User: The target is a prolyl aminopeptidase from Actinomycetes, possibly a single domain of it: MQTDSGWVDVPHARIYWEATGNPDGFPVLYLHGGPGSSLGQGGYRKRHDPRRFLTVGLDQRGCGRSTPAAYEDLDHLHDNTTQTLVQDIEAVRKHLGIEQCIVTGAS

The starting antibody Fv is: VH: EVQLQQSGTVLARPGTSVKMSCKASGYTYTNLRIHWVKQRPGQGLEWIGSILLNNGRANYKQKFKGKAKLTAVTSASTAYMEVNSLTNEDSAVYYCTRLNPLKLKAYWGQGTLVTVSA VL: DIQMTQTTSSLSASLGDRVTIGCRASQDIDDWLNWYQQKPDGAVRLLIYYADELGSGVPSRFSGSGSGTHFSLTISNLEQEDIGTYFCHQFYTYPYTFGSGTKLEIK

Reply: None of these binders has been made or tested; all structures and binding effects are predictions.

User: HC and LC mark the binder's heavy and light chains, each numbered sequentially. The first trial is HC N100S in CDR-H3, where the asparagine rests against target Pro23 and Asp24. Is it expected to bind less well than the starting design, our initial reference?

Reply: No, comparable binding is expected, so the reference stays. Serine only grazes target Asn22, Pro23 and Asp24, which suggests that the asparagine's packing contributes little.

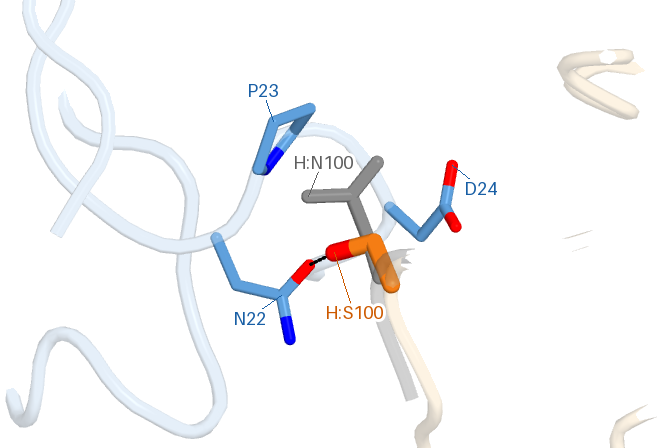
HC N100S, with the old side chain gray, the new one orange, and target Asn22, Pro23 and Asp24 blue. Throughout, dashed lines are the polar contacts of just the one model drawn; the discussion ignores those that don't recur across predictions.

User: LC Y50R replaces a CDR-L2 tyrosine that hydrogen-bonds to target Asn22 and lies against target Arg51. Tell me plainly whether it helps or harms.

Reply: It harms predicted binding severely and is dropped. The variant cannot be placed reliably on the target, so its contacts are unknown. Repulsion from target Arg51 and Arg52 is a plausible cause.

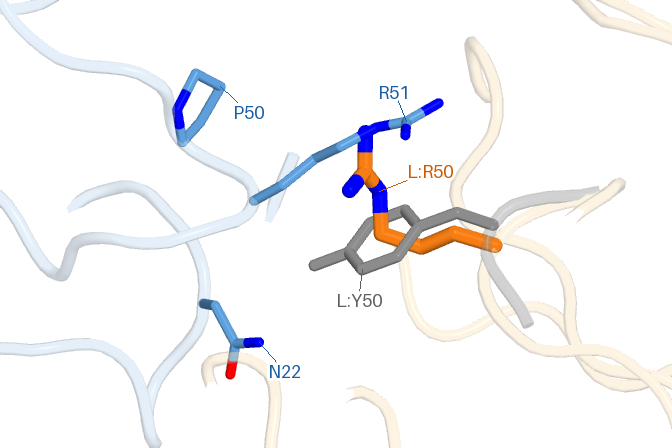
LC Y50R, overlaid on the reference pose, with target Asn22, Pro50 and Arg51.

User: In CDR-H3, the backbone of HC Pro101 hydrogen-bonds to target Asn22. Is HC P101V likely to hurt the interaction?

Reply: No, it is predicted to help, and this variant becomes the reference. Valine packs against target Arg52, and the surroundings reorganize. Target Asp24 loses its salt bridges to HC Arg33 and Arg98 and its contact with HC Asn100, but gains a hydrogen bond from HC His35 and packing from HC Leu99. HC Thr30 also reaches target Gln100. Removing proline's backbone constraint may let the loop settle better.

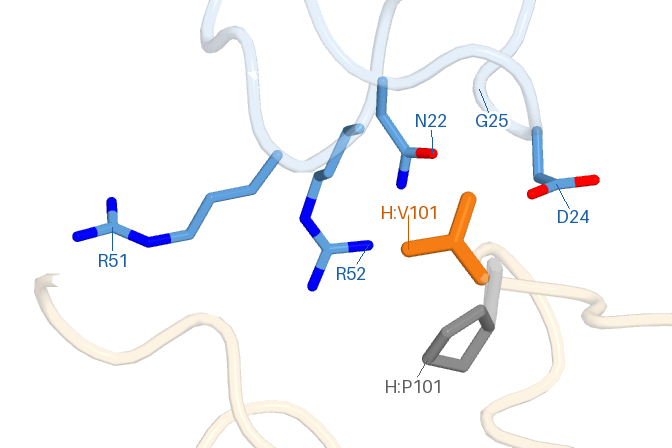
HC P101V, with the old binder overlaid on the new pose, near target Asn22, Asp24 and Arg52.

User: HC Asn55 in CDR-H2 hydrogen-bonds to the backbone of target His95 and touches target Gly97. Is HC N55M a gain or a loss?

Reply: A predicted loss, so asparagine stays. Methionine still touches target Gly97, and HC Val101 picks up target Asp24, but the hydrogen bond is gone. The exposed backbone at the end of this target helix probably needs a polar partner.

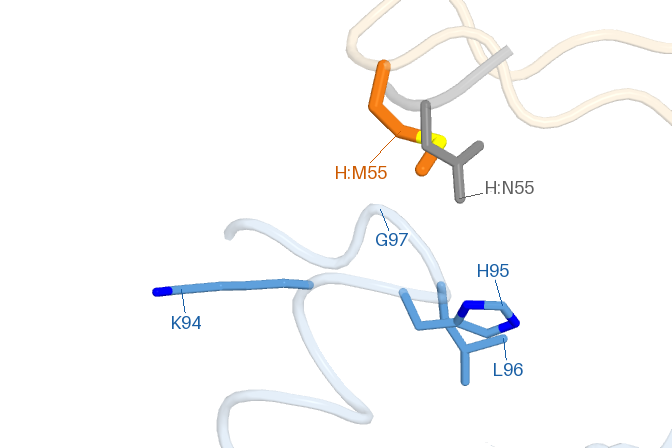
HC N55M beside target Lys94, His95, Leu96 and Gly97.

User: LC Tyr94 in CDR-L3 leans on target Gln2. Is the LC Y94L variant expected to bind less well than the reference?

Reply: Yes, weaker binding is predicted, and it is not kept. Leucine hardly reaches target Gln2. HC Val101 gains contacts with target Asp24 and Gly25, and HC Leu102 with target Phe26, while HC Asn55 leaves target Gly97. These mixed shifts do not identify a cause.

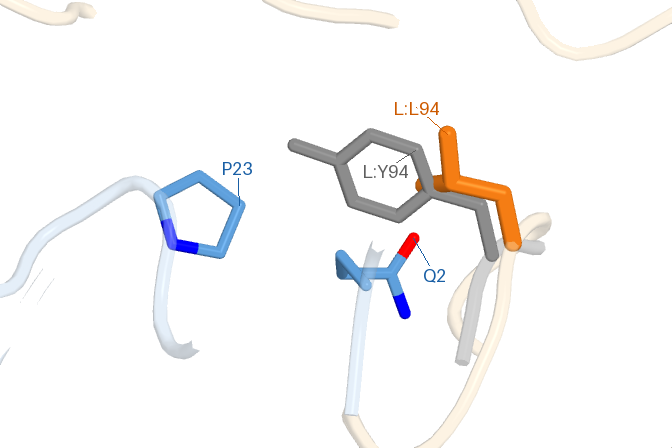
LC Y94L with target Gln2 and Pro23.

User: Its neighbor, LC Thr93, only brushes target Met1 and Gln2. Does LC T93N help or harm?

Reply: Neither, really, in the prediction, and the reference stands. Asparagine makes the same faint contacts, so exchanging small polar residues at this edge seems to matter little.

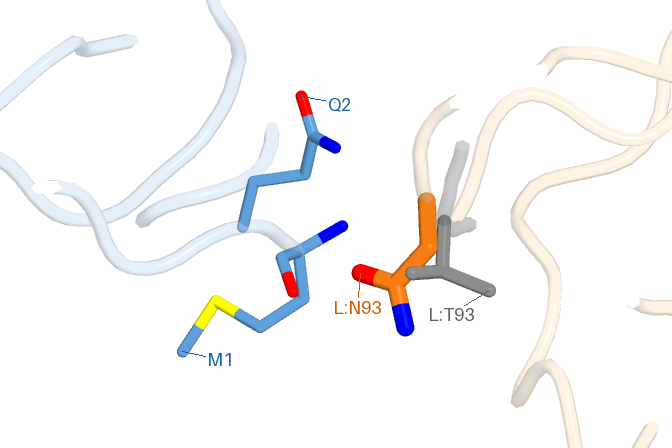
LC T93N with target Met1 and Gln2.

User: The next trial is HC L52N, at a CDR-H2 leucine that sits against target Gly97. Is it likely to hurt?

Reply: No, it is expected to help, and it joins HC P101V in the reference. The new asparagine hydrogen-bonds to the backbone of target Leu96, as HC Asn55 now does too. HC His35 adds packing on target Asp24, and HC Leu102 on target Phe26. A short amide apparently satisfies backbone groups that leucine can only cover.

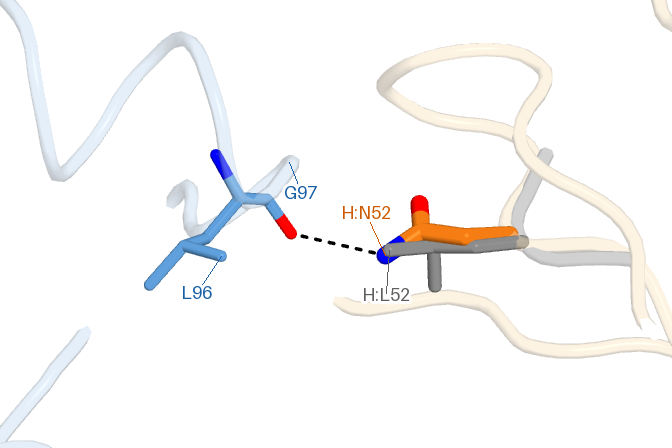
HC L52N beside target Leu96 and Gly97.

User: HC Asn55 now bonds to the backbone of both target His95 and Leu96, and touches target Gly97. Is HC N55T a gain or a loss?

Reply: A large predicted loss, and it is discarded. Threonine merely rests on target Leu96, with neither bond, and HC Asn31 loses its bond to the backbone of target Gln100. Polarity alone seems insufficient: the position probably needs the reach and geometry of asparagine's amide.

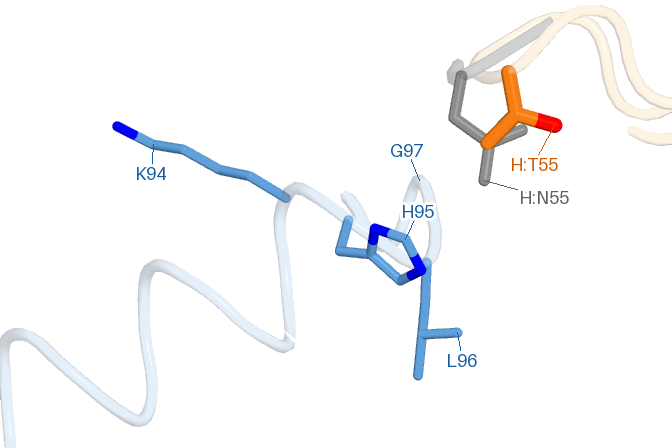
HC N55T with target Lys94, His95, Leu96 and Gly97.

User: LC Trp32 in CDR-L1 spans target Met1, Asn22, Pro50 and Arg51. Would the LC W32Y variant be expected to bind less well?

Reply: Yes, much weaker binding is predicted, so tryptophan stays. No trustworthy pose emerges for the variant. Tyrosine's smaller ring may be unable to bridge these separate stretches of the target.

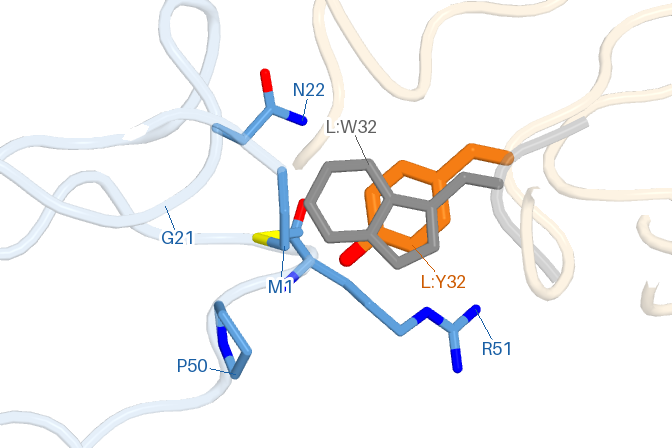
LC W32Y with target Met1, Gly21, Asn22, Pro50 and Arg51.

User: HC Asn31 in CDR-H1 contacts target Pro27 and Glu99 and hydrogen-bonds to the backbone of target Glu99 and Gln100. Tell me plainly whether HC N31Y helps or harms.

Reply: It harms modelled binding and is set aside. Tyrosine keeps the contact with target Pro27 but makes neither bond. New packing of HC Tyr29 on target Gln100 and HC Asn54 on target Glu99 apparently cannot compensate.

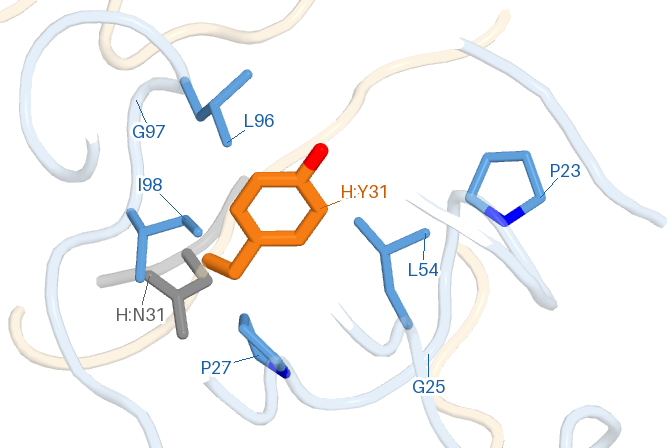
HC N31Y among target residues including Pro23, Gly25, Pro27 and Ile98.

User: LC Tyr50 now hydrogen-bonds to target Asn22 and the backbone of target Arg51, while lying against that arginine. Is LC Y50D likely to hurt?

Reply: No, predicted binding stays about the same, and tyrosine is retained. Aspartate contacts target Arg51 and forms salt bridges with it and target Arg52, while LC Glu53 loses its bridge to the latter. Other binder residues gain packing on target Gly21, Pro23 and Gly25. The new charge pairs may simply offset the lost bonds. This basic patch seems to accept an acid, though not another arginine.

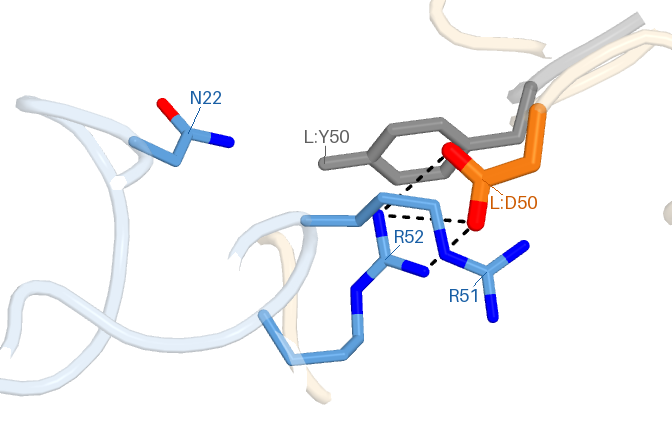
LC Y50D with target Asn22, Arg51 and Arg52.

User: HC Arg57 in CDR-H2 has no persistent target contact in this reference. Is HC R57Y a gain or a loss?

Reply: A computed loss, so arginine stays. Tyrosine makes no lasting contact either, and the contacts leave this result unexplained.

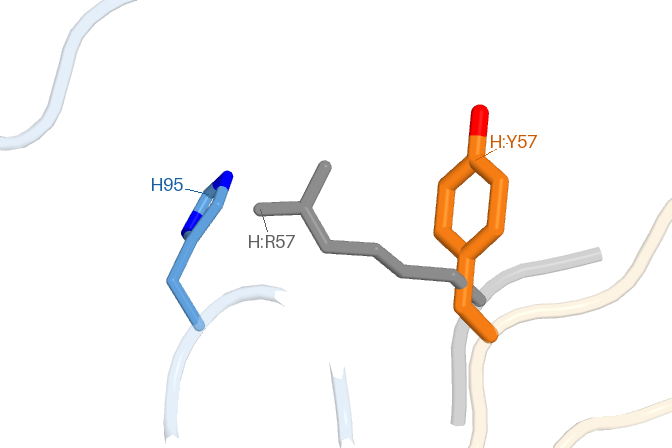
HC R57Y with target His95.

User: LC Y94N replaces the tyrosine resting on target Gln2 with a small amide. Is binding expected to suffer?

Reply: No, similar binding is predicted, and the reference is unchanged. Asparagine only skims target Gln2. LC Tyr49 takes over the bond to target Asn22 from LC Tyr50 and adds one to the backbone of target Arg51. The HC gains packing on target Gly25 and loses some on target Pro23 and Asp24. These changes may cancel out.

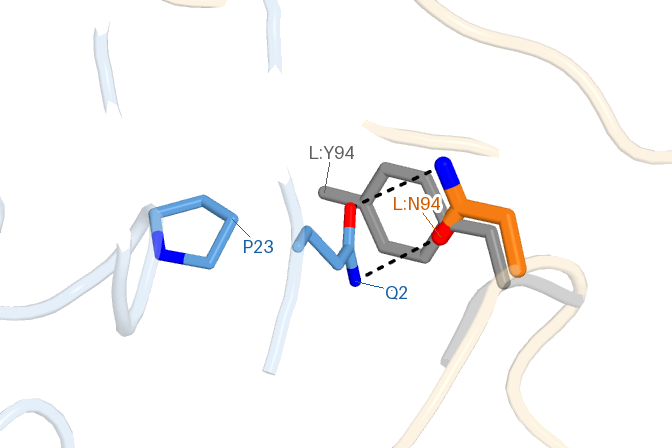
LC Y94N with target Gln2 and Pro23.

User: HC N52Q lengthens the side chain that bonds to the backbone of target Leu96. Does it help or harm?

Reply: It is predicted to harm binding and is not adopted. Glutamine bonds to the backbone of target Gly97 instead, and HC Asn54 gains a hydrogen bond and packing with target Glu99. The extra methylene probably carries the amide past its better partner.

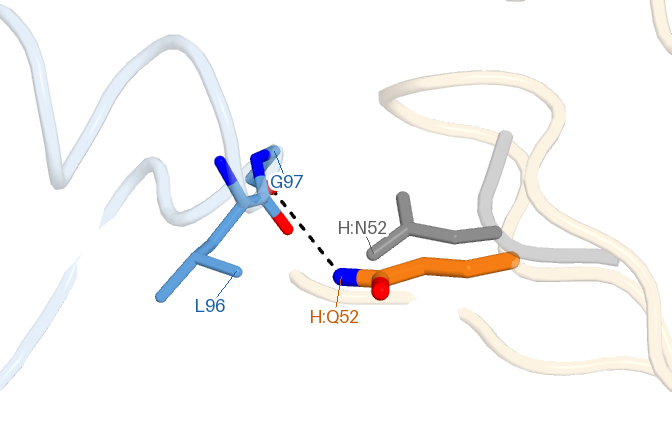
HC N52Q beside target Leu96 and Gly97.

User: LC Y94Q again replaces the tyrosine against target Gln2. Is it likely to hurt?

Reply: No, binding is expected to stay much the same, and the reference holds. Glutamine has no stable target contact. HC Val101 reaches target Gly25 and LC Tyr49 bonds to target Asn22, while HC Arg33 leaves target Pro23. With both amides tolerated, the ring looks dispensable. Leucine's earlier setback may reflect its shape, its lack of polarity or the different reference.

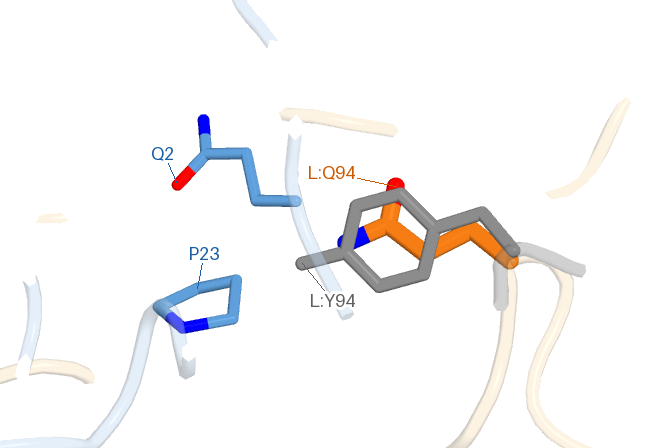
LC Y94Q with target Gln2 and Pro23.

User: LC Phe91 in CDR-L3 makes only glancing contact with target Met1 and Asn22. Is LC F91T a gain or a loss?

Reply: A predicted gain, and it enters the reference. Threonine itself only grazes target Met1. However, HC Arg33 now hydrogen-bonds to the backbone of target Pro23, LC Tyr94 packs against that proline, and HC Leu102 reaches target Phe53. The benefit seems indirect, with a smaller residue perhaps giving neighboring loops room to close in.

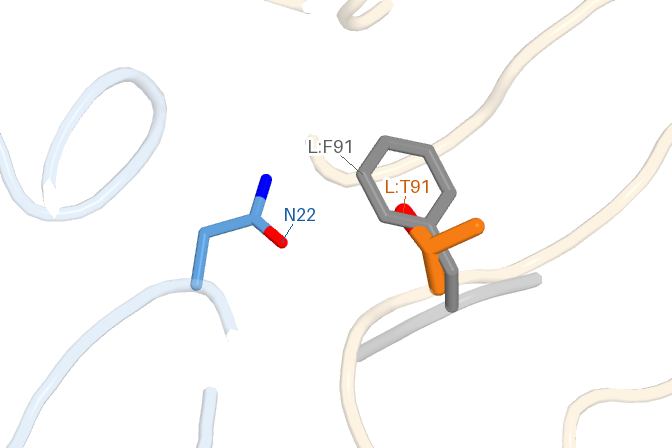
LC F91T with target Asn22.

User: HC N52L restores the original leucine in place of the asparagine bonded to the backbone of target Leu96. Would this variant be expected to bind less well than the reference?

Reply: Yes, weaker binding is predicted, so asparagine remains. Leucine returns to target Gly97 without the bond. HC Arg33 loses packing on target Pro23, and HC Leu102 on target Arg52 and Phe53, although LC Thr93 and the LC Tyr94 backbone gain bonds to target Gln2. This again suggests that the bond to target Leu96 matters.

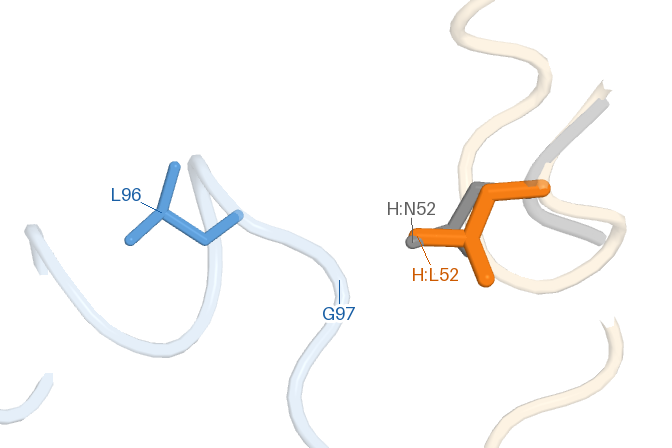
HC N52L beside target Leu96 and Gly97.

User: In the present reference, HC Arg57 lightly brushes target Trp17, His95 and Leu96. Tell me plainly whether HC R57Y helps or harms here.

Reply: It harms predicted binding greatly and is rejected. Tyrosine finds no consistent contact, while LC Thr93 gains a bond to target Gln2. The contacts again offer no explanation. Longer-range attraction might contribute, since this arginine pairs with target Asp4 in the starting design.

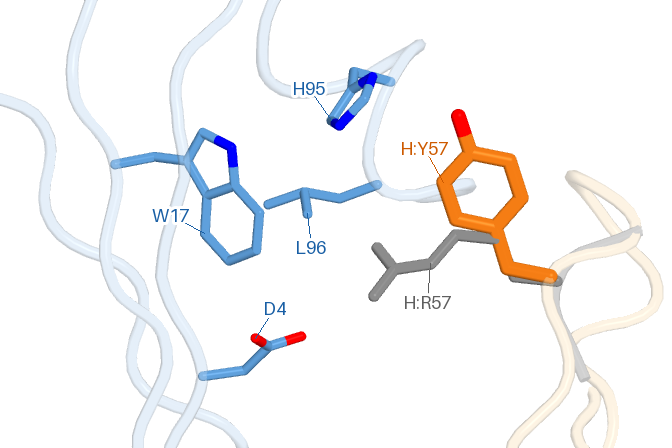
HC R57Y with target Asp4, Trp17, His95 and Leu96.

User: Which design is best overall?

Reply: The one carrying HC L52N, HC P101V and LC F91T. It is predicted to bind far better than the start, with moderate confidence in its modelled interface.

Its sequence is: VH: EVQLQQSGTVLARPGTSVKMSCKASGYTYTNLRIHWVKQRPGQGLEWIGSINLNNGRANYKQKFKGKAKLTAVTSASTAYMEVNSLTNEDSAVYYCTRLNVLKLKAYWGQGTLVTVSA VL: DIQMTQTTSSLSASLGDRVTIGCRASQDIDDWLNWYQQKPDGAVRLLIYYADELGSGVPSRFSGSGSGTHFSLTISNLEQEDIGTYFCHQTYTYPYTFGSGTKLEIK

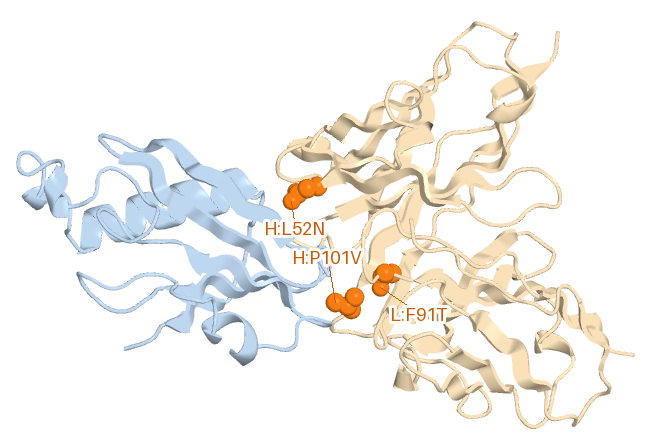
The final complex, with the target pale blue, the binder pale orange, and side chains that differ from the start as orange spheres.

User: What does this target want from a binder?

Reply: The predictions favor asparagines facing the target's exposed backbone: HC Asn52 and Asn55 at target His95 and Leu96, and HC Asn31 at target Glu99 and Gln100. In CDR-H3 they favor nonpolar packing, with HC Val101 and Leu102 around target Phe26, Arg52 and Phe53, while HC Arg33 and His35 hydrogen-bond to target Pro23 and Asp24.

On the LC, they favor the broad ring of Trp32 and threonine over phenylalanine at 91. Acidic LC Asp31 and Glu53 meet the patch formed by target Arg51 and Arg52, where LC 50 accepts tyrosine or aspartate. HC 100, LC 93 and LC 94 tolerate the polar replacements tried.

The predictions disfavor arginine at LC 50, a smaller ring at LC 32, leucine at LC 94, tyrosine in place of HC Arg57, and replacements that alter the length or hydrogen bonding of the three backbone-binding asparagines.